User: An isoleucine sits at the centre of this site on a cupin superfamily mannose-6-phosphate isomerase from Bacillota. What makes a nanobody suit the surface around it?

Target: MNRMSDITDCGPEPFVVNIDKVTKQNQNYRTTLWTGKHLQLTLMSIPSGGDIGLEMHPDVDQFIRVEDGVGIVQMGSSKDKLDYQRNVDSQYAIFVPAGTWHNVINIGNRPLKVYTIYAPPHHPKGTVHATKQAAQKSHD

Starting nanobody: EVQLVESGGGLVQPGRSLTLSCAASGFTVSKYVMGWYRQAPGKQRELVAAILGENTGYADSVKGRFTISRDNAKNSIYLQMNSLRPEDTALYYCAALFPNEQKAYWGQGTQVTVSS

Model: The structures and outcomes here are all predictions, so experiments might show different effects on binding. Numbering is sequential along each chain. That isoleucine, target Ile107, meets Tyr37 and Leu47 of the nanobody's framework and Leu97 of its CDR3 loop. Each design swaps nanobody residues in the reference, the best design so far, and is compared with it.

User: What does Gln102Tyr do in CDR3?

Model: Gln102 lies against target Pro47, Gly50 and Lys132 and hydrogen-bonds to Asp51. The design ranks lower. No reliable binding arrangement emerges, perhaps because the ring is too bulky here.

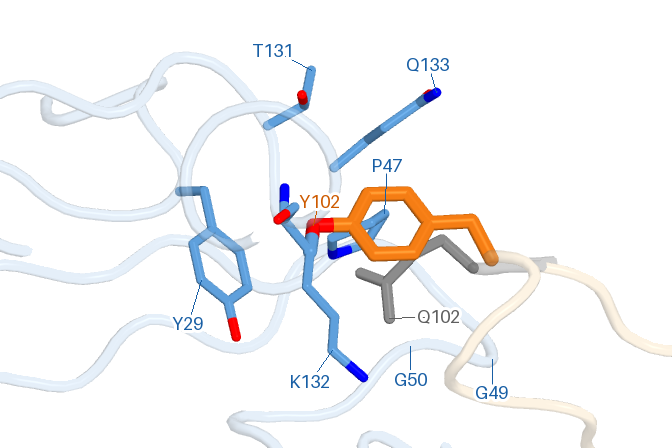
Gln102Tyr near target Pro47, Gly50 and Lys132, with the old side chain gray, the new one orange and target residues blue. Throughout, dashed lines are the polar contacts of just the one model drawn; the text counts only contacts that most of the models share.

User: And Asn55Arg/Leu97Tyr?

Model: Asn55, in CDR2, hydrogen-bonds to target Gln85, while Leu97 rests on target Gly49 and Ile107. The pair is predicted to bind worse. Its placement is uncertain, and either larger side chain could be responsible.

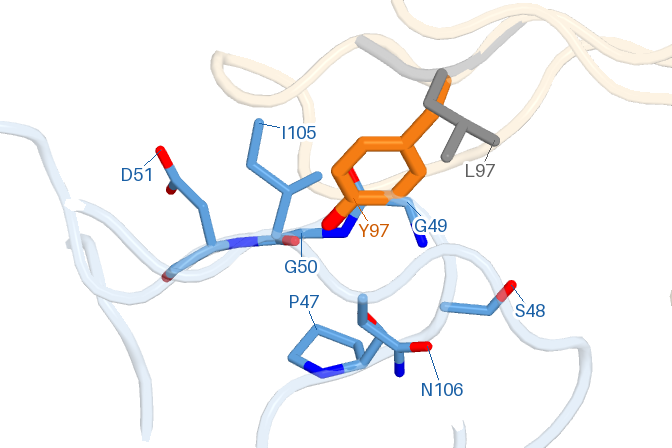
Leu97Tyr, overlaid on the reference pose, near target Gly49 and Ile105.

User: What about Gln102Arg?

Model: Replacing the glutamine that bonds to target Asp51 with arginine is predicted to diminish binding. There are no dependable contacts to inspect, though a long, positive side chain may sit poorly beside target Lys132.

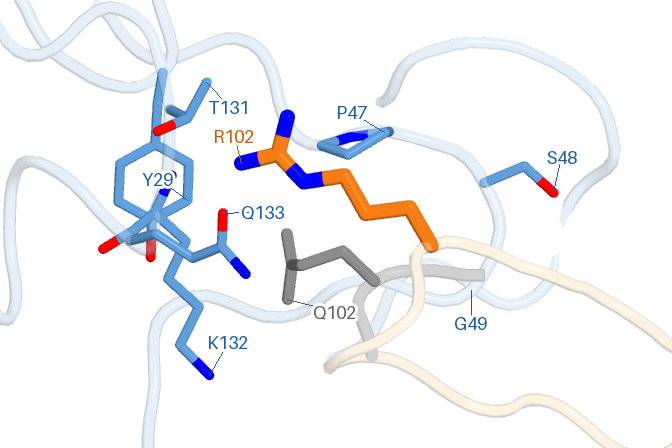
Gln102Arg near target Pro47 and Lys132.

User: How does Pro99Lys/Gln102Asp fare?

Model: Both original CDR3 residues touch target Asp51. The design ranks lower, so the start remains the reference. With no trustworthy pose, the effects of losing proline and adding charges cannot be separated.

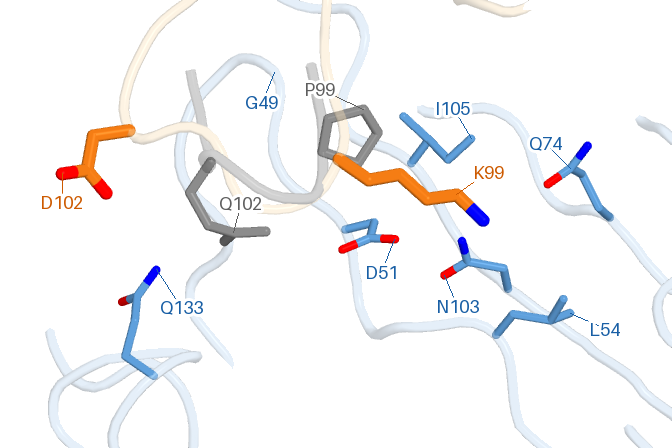
Pro99Lys/Gln102Asp, overlaid on the reference pose, near target Asp51 and Ile105.

User: What happens with Gly53Asn/Asn55Val in CDR2?

Model: Gly53 has no consistent contact, and Asn55 bonds to target Gln85. This design is predicted to bind better and becomes the reference. Val55 rests against Gln85, Asn53 grazes target Gln74 and Gln85, and nanobody Leu52 now reaches target Ile72. Improved packing may outweigh the lost hydrogen bond, but neither swap can take sole credit.

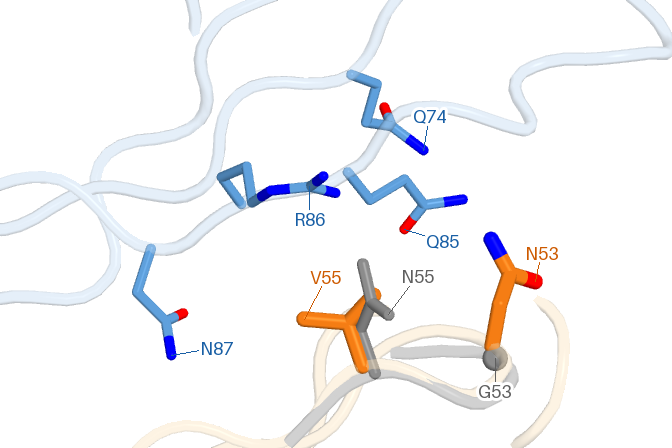
Gly53Asn/Asn55Val near target Gln74 and Gln85.

User: And Phe98Trp/Pro99Ala in CDR3?

Model: Phe98 brushes target Gly49, and Pro99 sits on target Gly50 and Asp51. Together the swaps are predicted to diminish binding. The complex is poorly defined, possibly because the bigger ring or the loss of proline's rigidity alters the loop.

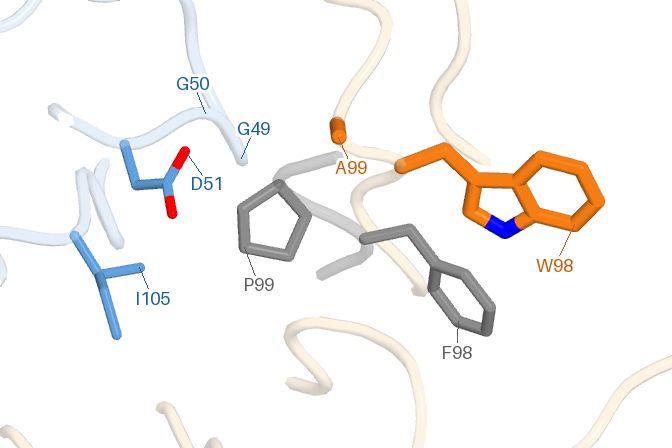
Phe98Trp/Pro99Ala near target Gly49, Gly50 and Asp51.

User: What does Gly57Asn do?

Model: Gly57, in CDR2, only skims target Asn87. The design ranks far higher and is carried forward. Asn57 hydrogen-bonds to Asn87 and lies against both it and target Ile107. A short amide probably fills space that glycine leaves empty while supplying a polar partner.

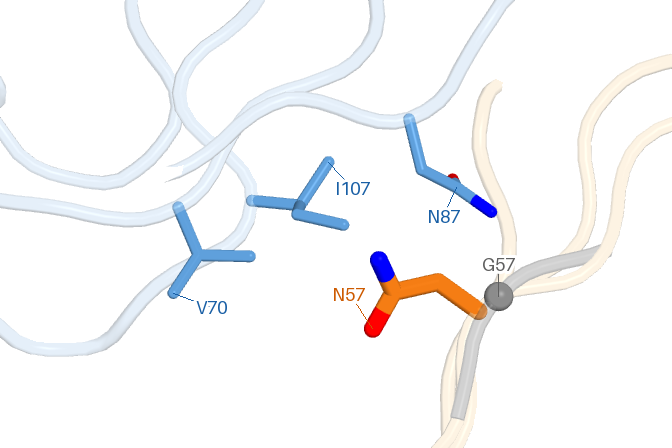
Gly57Asn near target Val70, Asn87 and Ile107.

User: How about Gln102Gly/Ala104Thr?

Model: In this reference, Gln102 touches only target Lys132, and its CDR3 neighbour Ala104 has no stable contact. The pair is predicted to boost binding, and both swaps are kept. Gly102 makes no lasting contact, and Thr104 just brushes target Ser48 and Gly49. These contacts do not explain the gain.

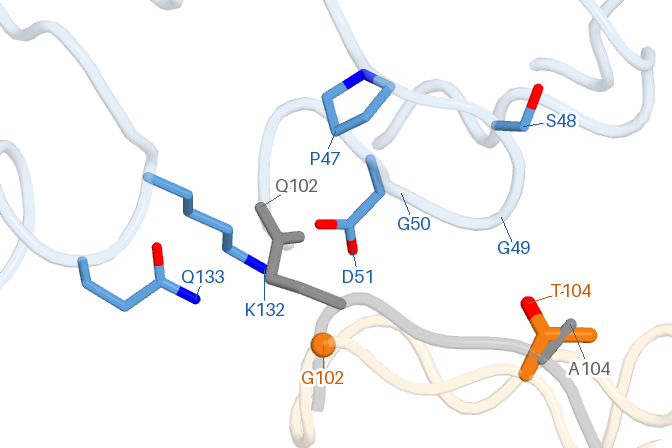
Gln102Gly/Ala104Thr near target Ser48, Gly49 and Lys132.

User: And Leu97Phe?

Model: Leu97 sits against target Gly49 and Ile107. With phenylalanine, the nanobody is predicted to bind far worse. The ring keeps both partners, but nanobody Pro99 loses target Gly50 while nanobody Val33 gains target Ile72. The extra bulk may nudge the interface out of its fit.

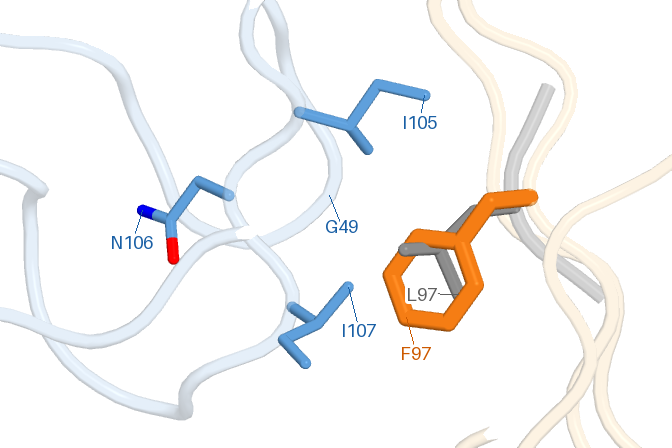
Leu97Phe near target Gly49 and Ile107.

User: What about Leu52Tyr/Asn57Arg in CDR2?

Model: Leu52 touches target Ile72 and Gln74, and Asn57 bonds to target Asn87. The design ranks much lower. Tyr52 trades Ile72 for target Gln85. Arg57 loses the Asn87 hydrogen bond but reaches target Val70, bonds to the Val88 backbone and forms a salt bridge with Asp89. These additions apparently fail to replace the fit of the smaller residues, though either swap could be at fault.

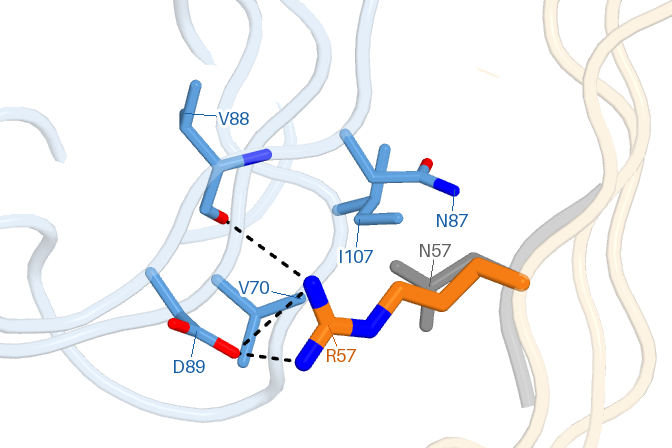
Asn57Arg near target Asn87, Val88 and Asp89.

User: How does Pro99Leu fare?

Model: Pro99 rests on target Gly50 and Asp51. The swap is predicted to diminish binding sharply. Leu99 touches target Asp51 and Ile105, and although some contacts form elsewhere, nanobody Tyr37, Arg45 and Asn57 lose their hydrogen bonds to target Ile107, Asn109 and Asn87. Proline may therefore help seat the whole nanobody.

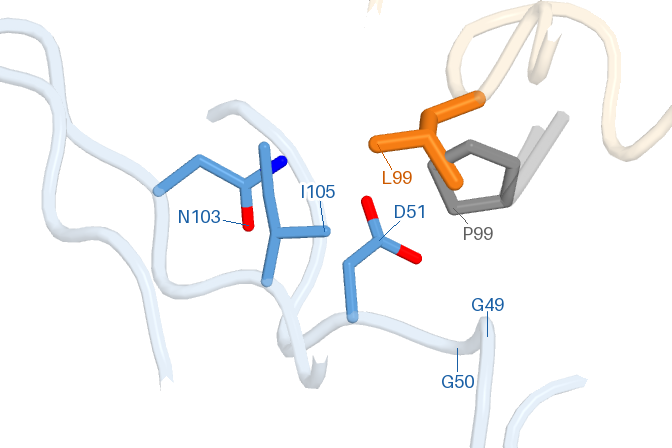
Pro99Leu near target Gly50, Asp51 and Ile105.

User: And Leu97Arg/Pro99Leu?

Model: The original pair covers target Gly49, Gly50, Asp51 and Ile107. This design ranks far lower than the reference. Arg97 bonds to the backbone of target Gly49 and Asn106 but leaves Ile107, and Leu99 touches only target Ile105. Nanobody Tyr37 and Arg45 again lose their hydrogen bonds. The new polar contacts seem unable to make up for the displaced packing.

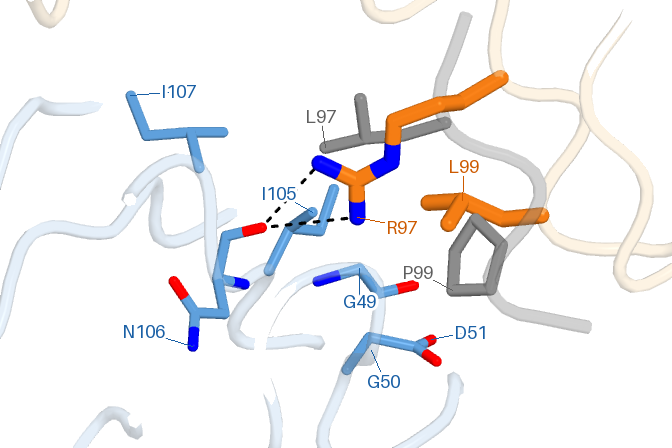
Leu97Arg/Pro99Leu near target Gly49, Ile105 and Asn106.

User: What happens with Ala50Lys/Pro99Gly?

Model: Ala50, in CDR2, lightly touches target Ile107, and Pro99 meets target Gly50 and Asp51. Predicted binding is far worse. No convincing pose appears; lysine might crowd Ile107, or glycine might loosen CDR3.

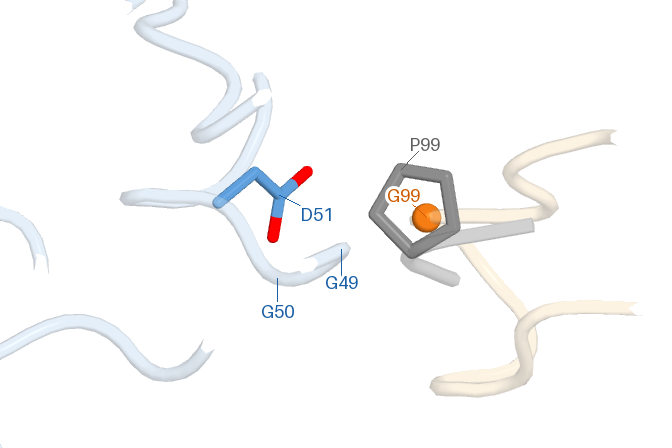
Pro99Gly, overlaid on the reference pose, near target Gly50 and Asp51.

User: What about Leu97Tyr alone?

Model: This replaces the leucine lying on target Gly49 and Ile107, and the design ranks much lower. The nanobody cannot be placed reliably. As with phenylalanine, an aromatic ring probably fits this space poorly.

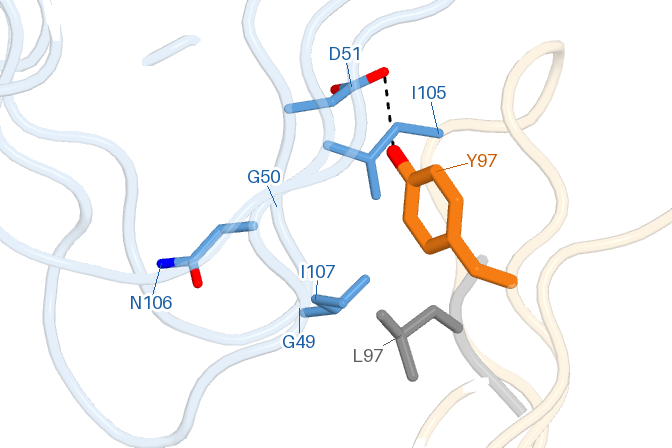
Leu97Tyr near target Gly49 and Ile107.

User: And Val55Ile?

Model: Val55 leans on target Gln85. The design ranks about the same, so the reference keeps valine. Ile55 makes the same contact, suggesting that its extra carbon is tolerated but adds little.

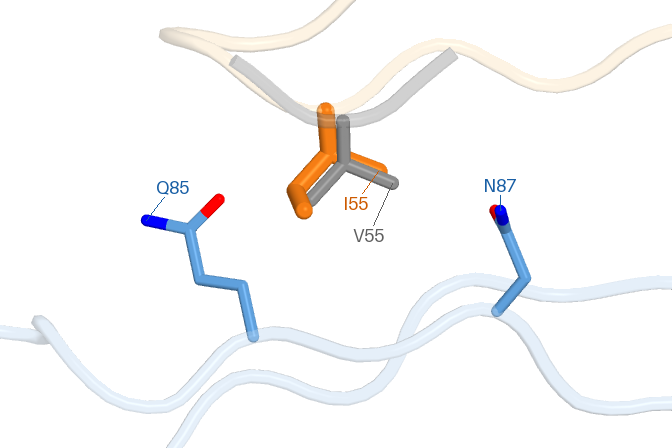
Val55Ile near target Gln85 and Asn87.

User: How does Asn57Gly/Leu97Arg do?

Model: Both original residues touch target Ile107, and Asn57 also bonds to target Asn87. The design is predicted to bind far worse. Its pose is uncertain, but it undoes a favorable swap and puts a charge beside a hydrophobic residue, so both changes plausibly hurt.

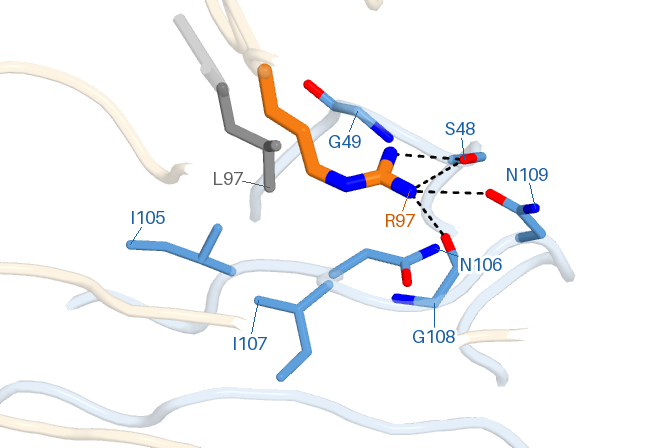
Leu97Arg near target Gly49, Asn106 and Ile107.

User: What does Asn53Tyr/Leu97Gln do?

Model: In this reference, Asn53 hydrogen-bonds to target Gln85, and Leu97 contacts target Gly49 and Ile107. The pair ranks far lower. Tyr53 touches Gln85 without the bond, while Gln97 keeps Ile107, loses Gly49 and bonds to the target's Asn106 backbone. Either the lost bond or the greater polarity at position 97 could explain the drop.

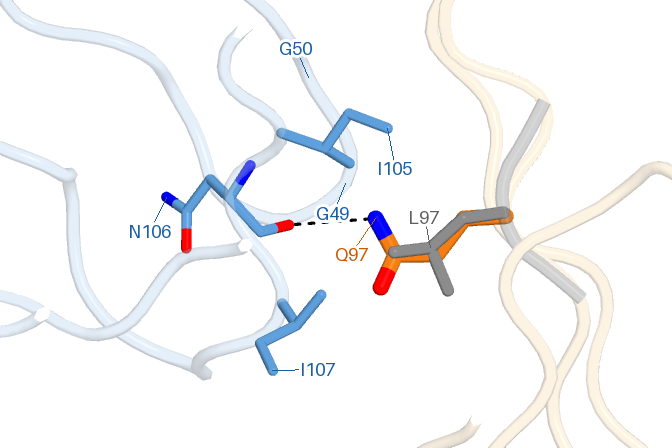
Leu97Gln near target Gly49, Asn106 and Ile107.

User: Which design is best overall?

Model: Gly53Asn/Asn55Val/Gly57Asn/Gln102Gly/Ala104Thr ranks far higher than the start, and its interface is predicted with confidence.

Final nanobody: EVQLVESGGGLVQPGRSLTLSCAASGFTVSKYVMGWYRQAPGKQRELVAAILNEVTNYADSVKGRFTISRDNAKNSIYLQMNSLRPEDTALYYCAALFPNEGKTYWGQGTQVTVSS

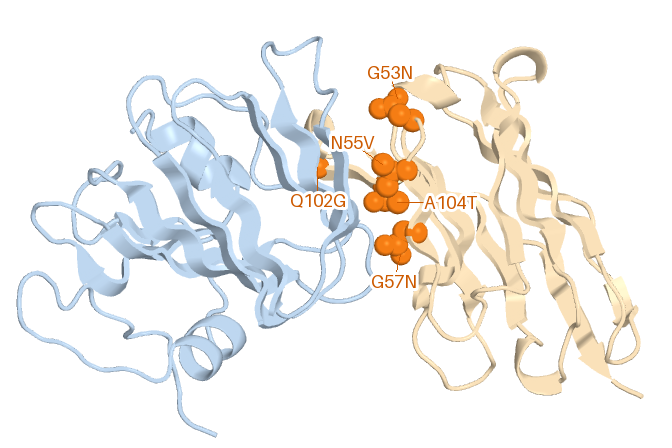
The final complex, with the target pale blue, the nanobody pale orange and side chains that differ from the start as orange spheres.

User: So what does this target want from a binder?

Model: The predictions favor a close fit around target Ile107. Nanobody Leu47 and Leu97 supply aliphatic packing, Tyr37 bonds to its backbone, and Asn57 touches it while bonding to target Asn87. That short amide at position 57 is the clearest single gain. Nearby, nanobody Val33 meets target Ile105 and nanobody Arg45 makes a backbone hydrogen bond with target Asn109, though no swap tests positions 33, 37, 45 or 47.

In CDR2, the favored arrangement has Leu52 against target Ile72 and Gln74, with Asn53 and either valine or isoleucine at 55 against target Gln85. In CDR3, it keeps leucine at 97 and a rigid proline at 99 along target Gly49 to Asp51, with Gly102 and Thr104 favored as a pair.

The predictions argue against aromatic rings at 97, replacing Pro99, and tyrosine or arginine at 102. Polar or charged residues at 97 also appear only in lower-ranking designs, although always alongside another swap. Extra hydrogen bonds or a salt bridge do not ensure better predicted binding when the existing fit is disturbed.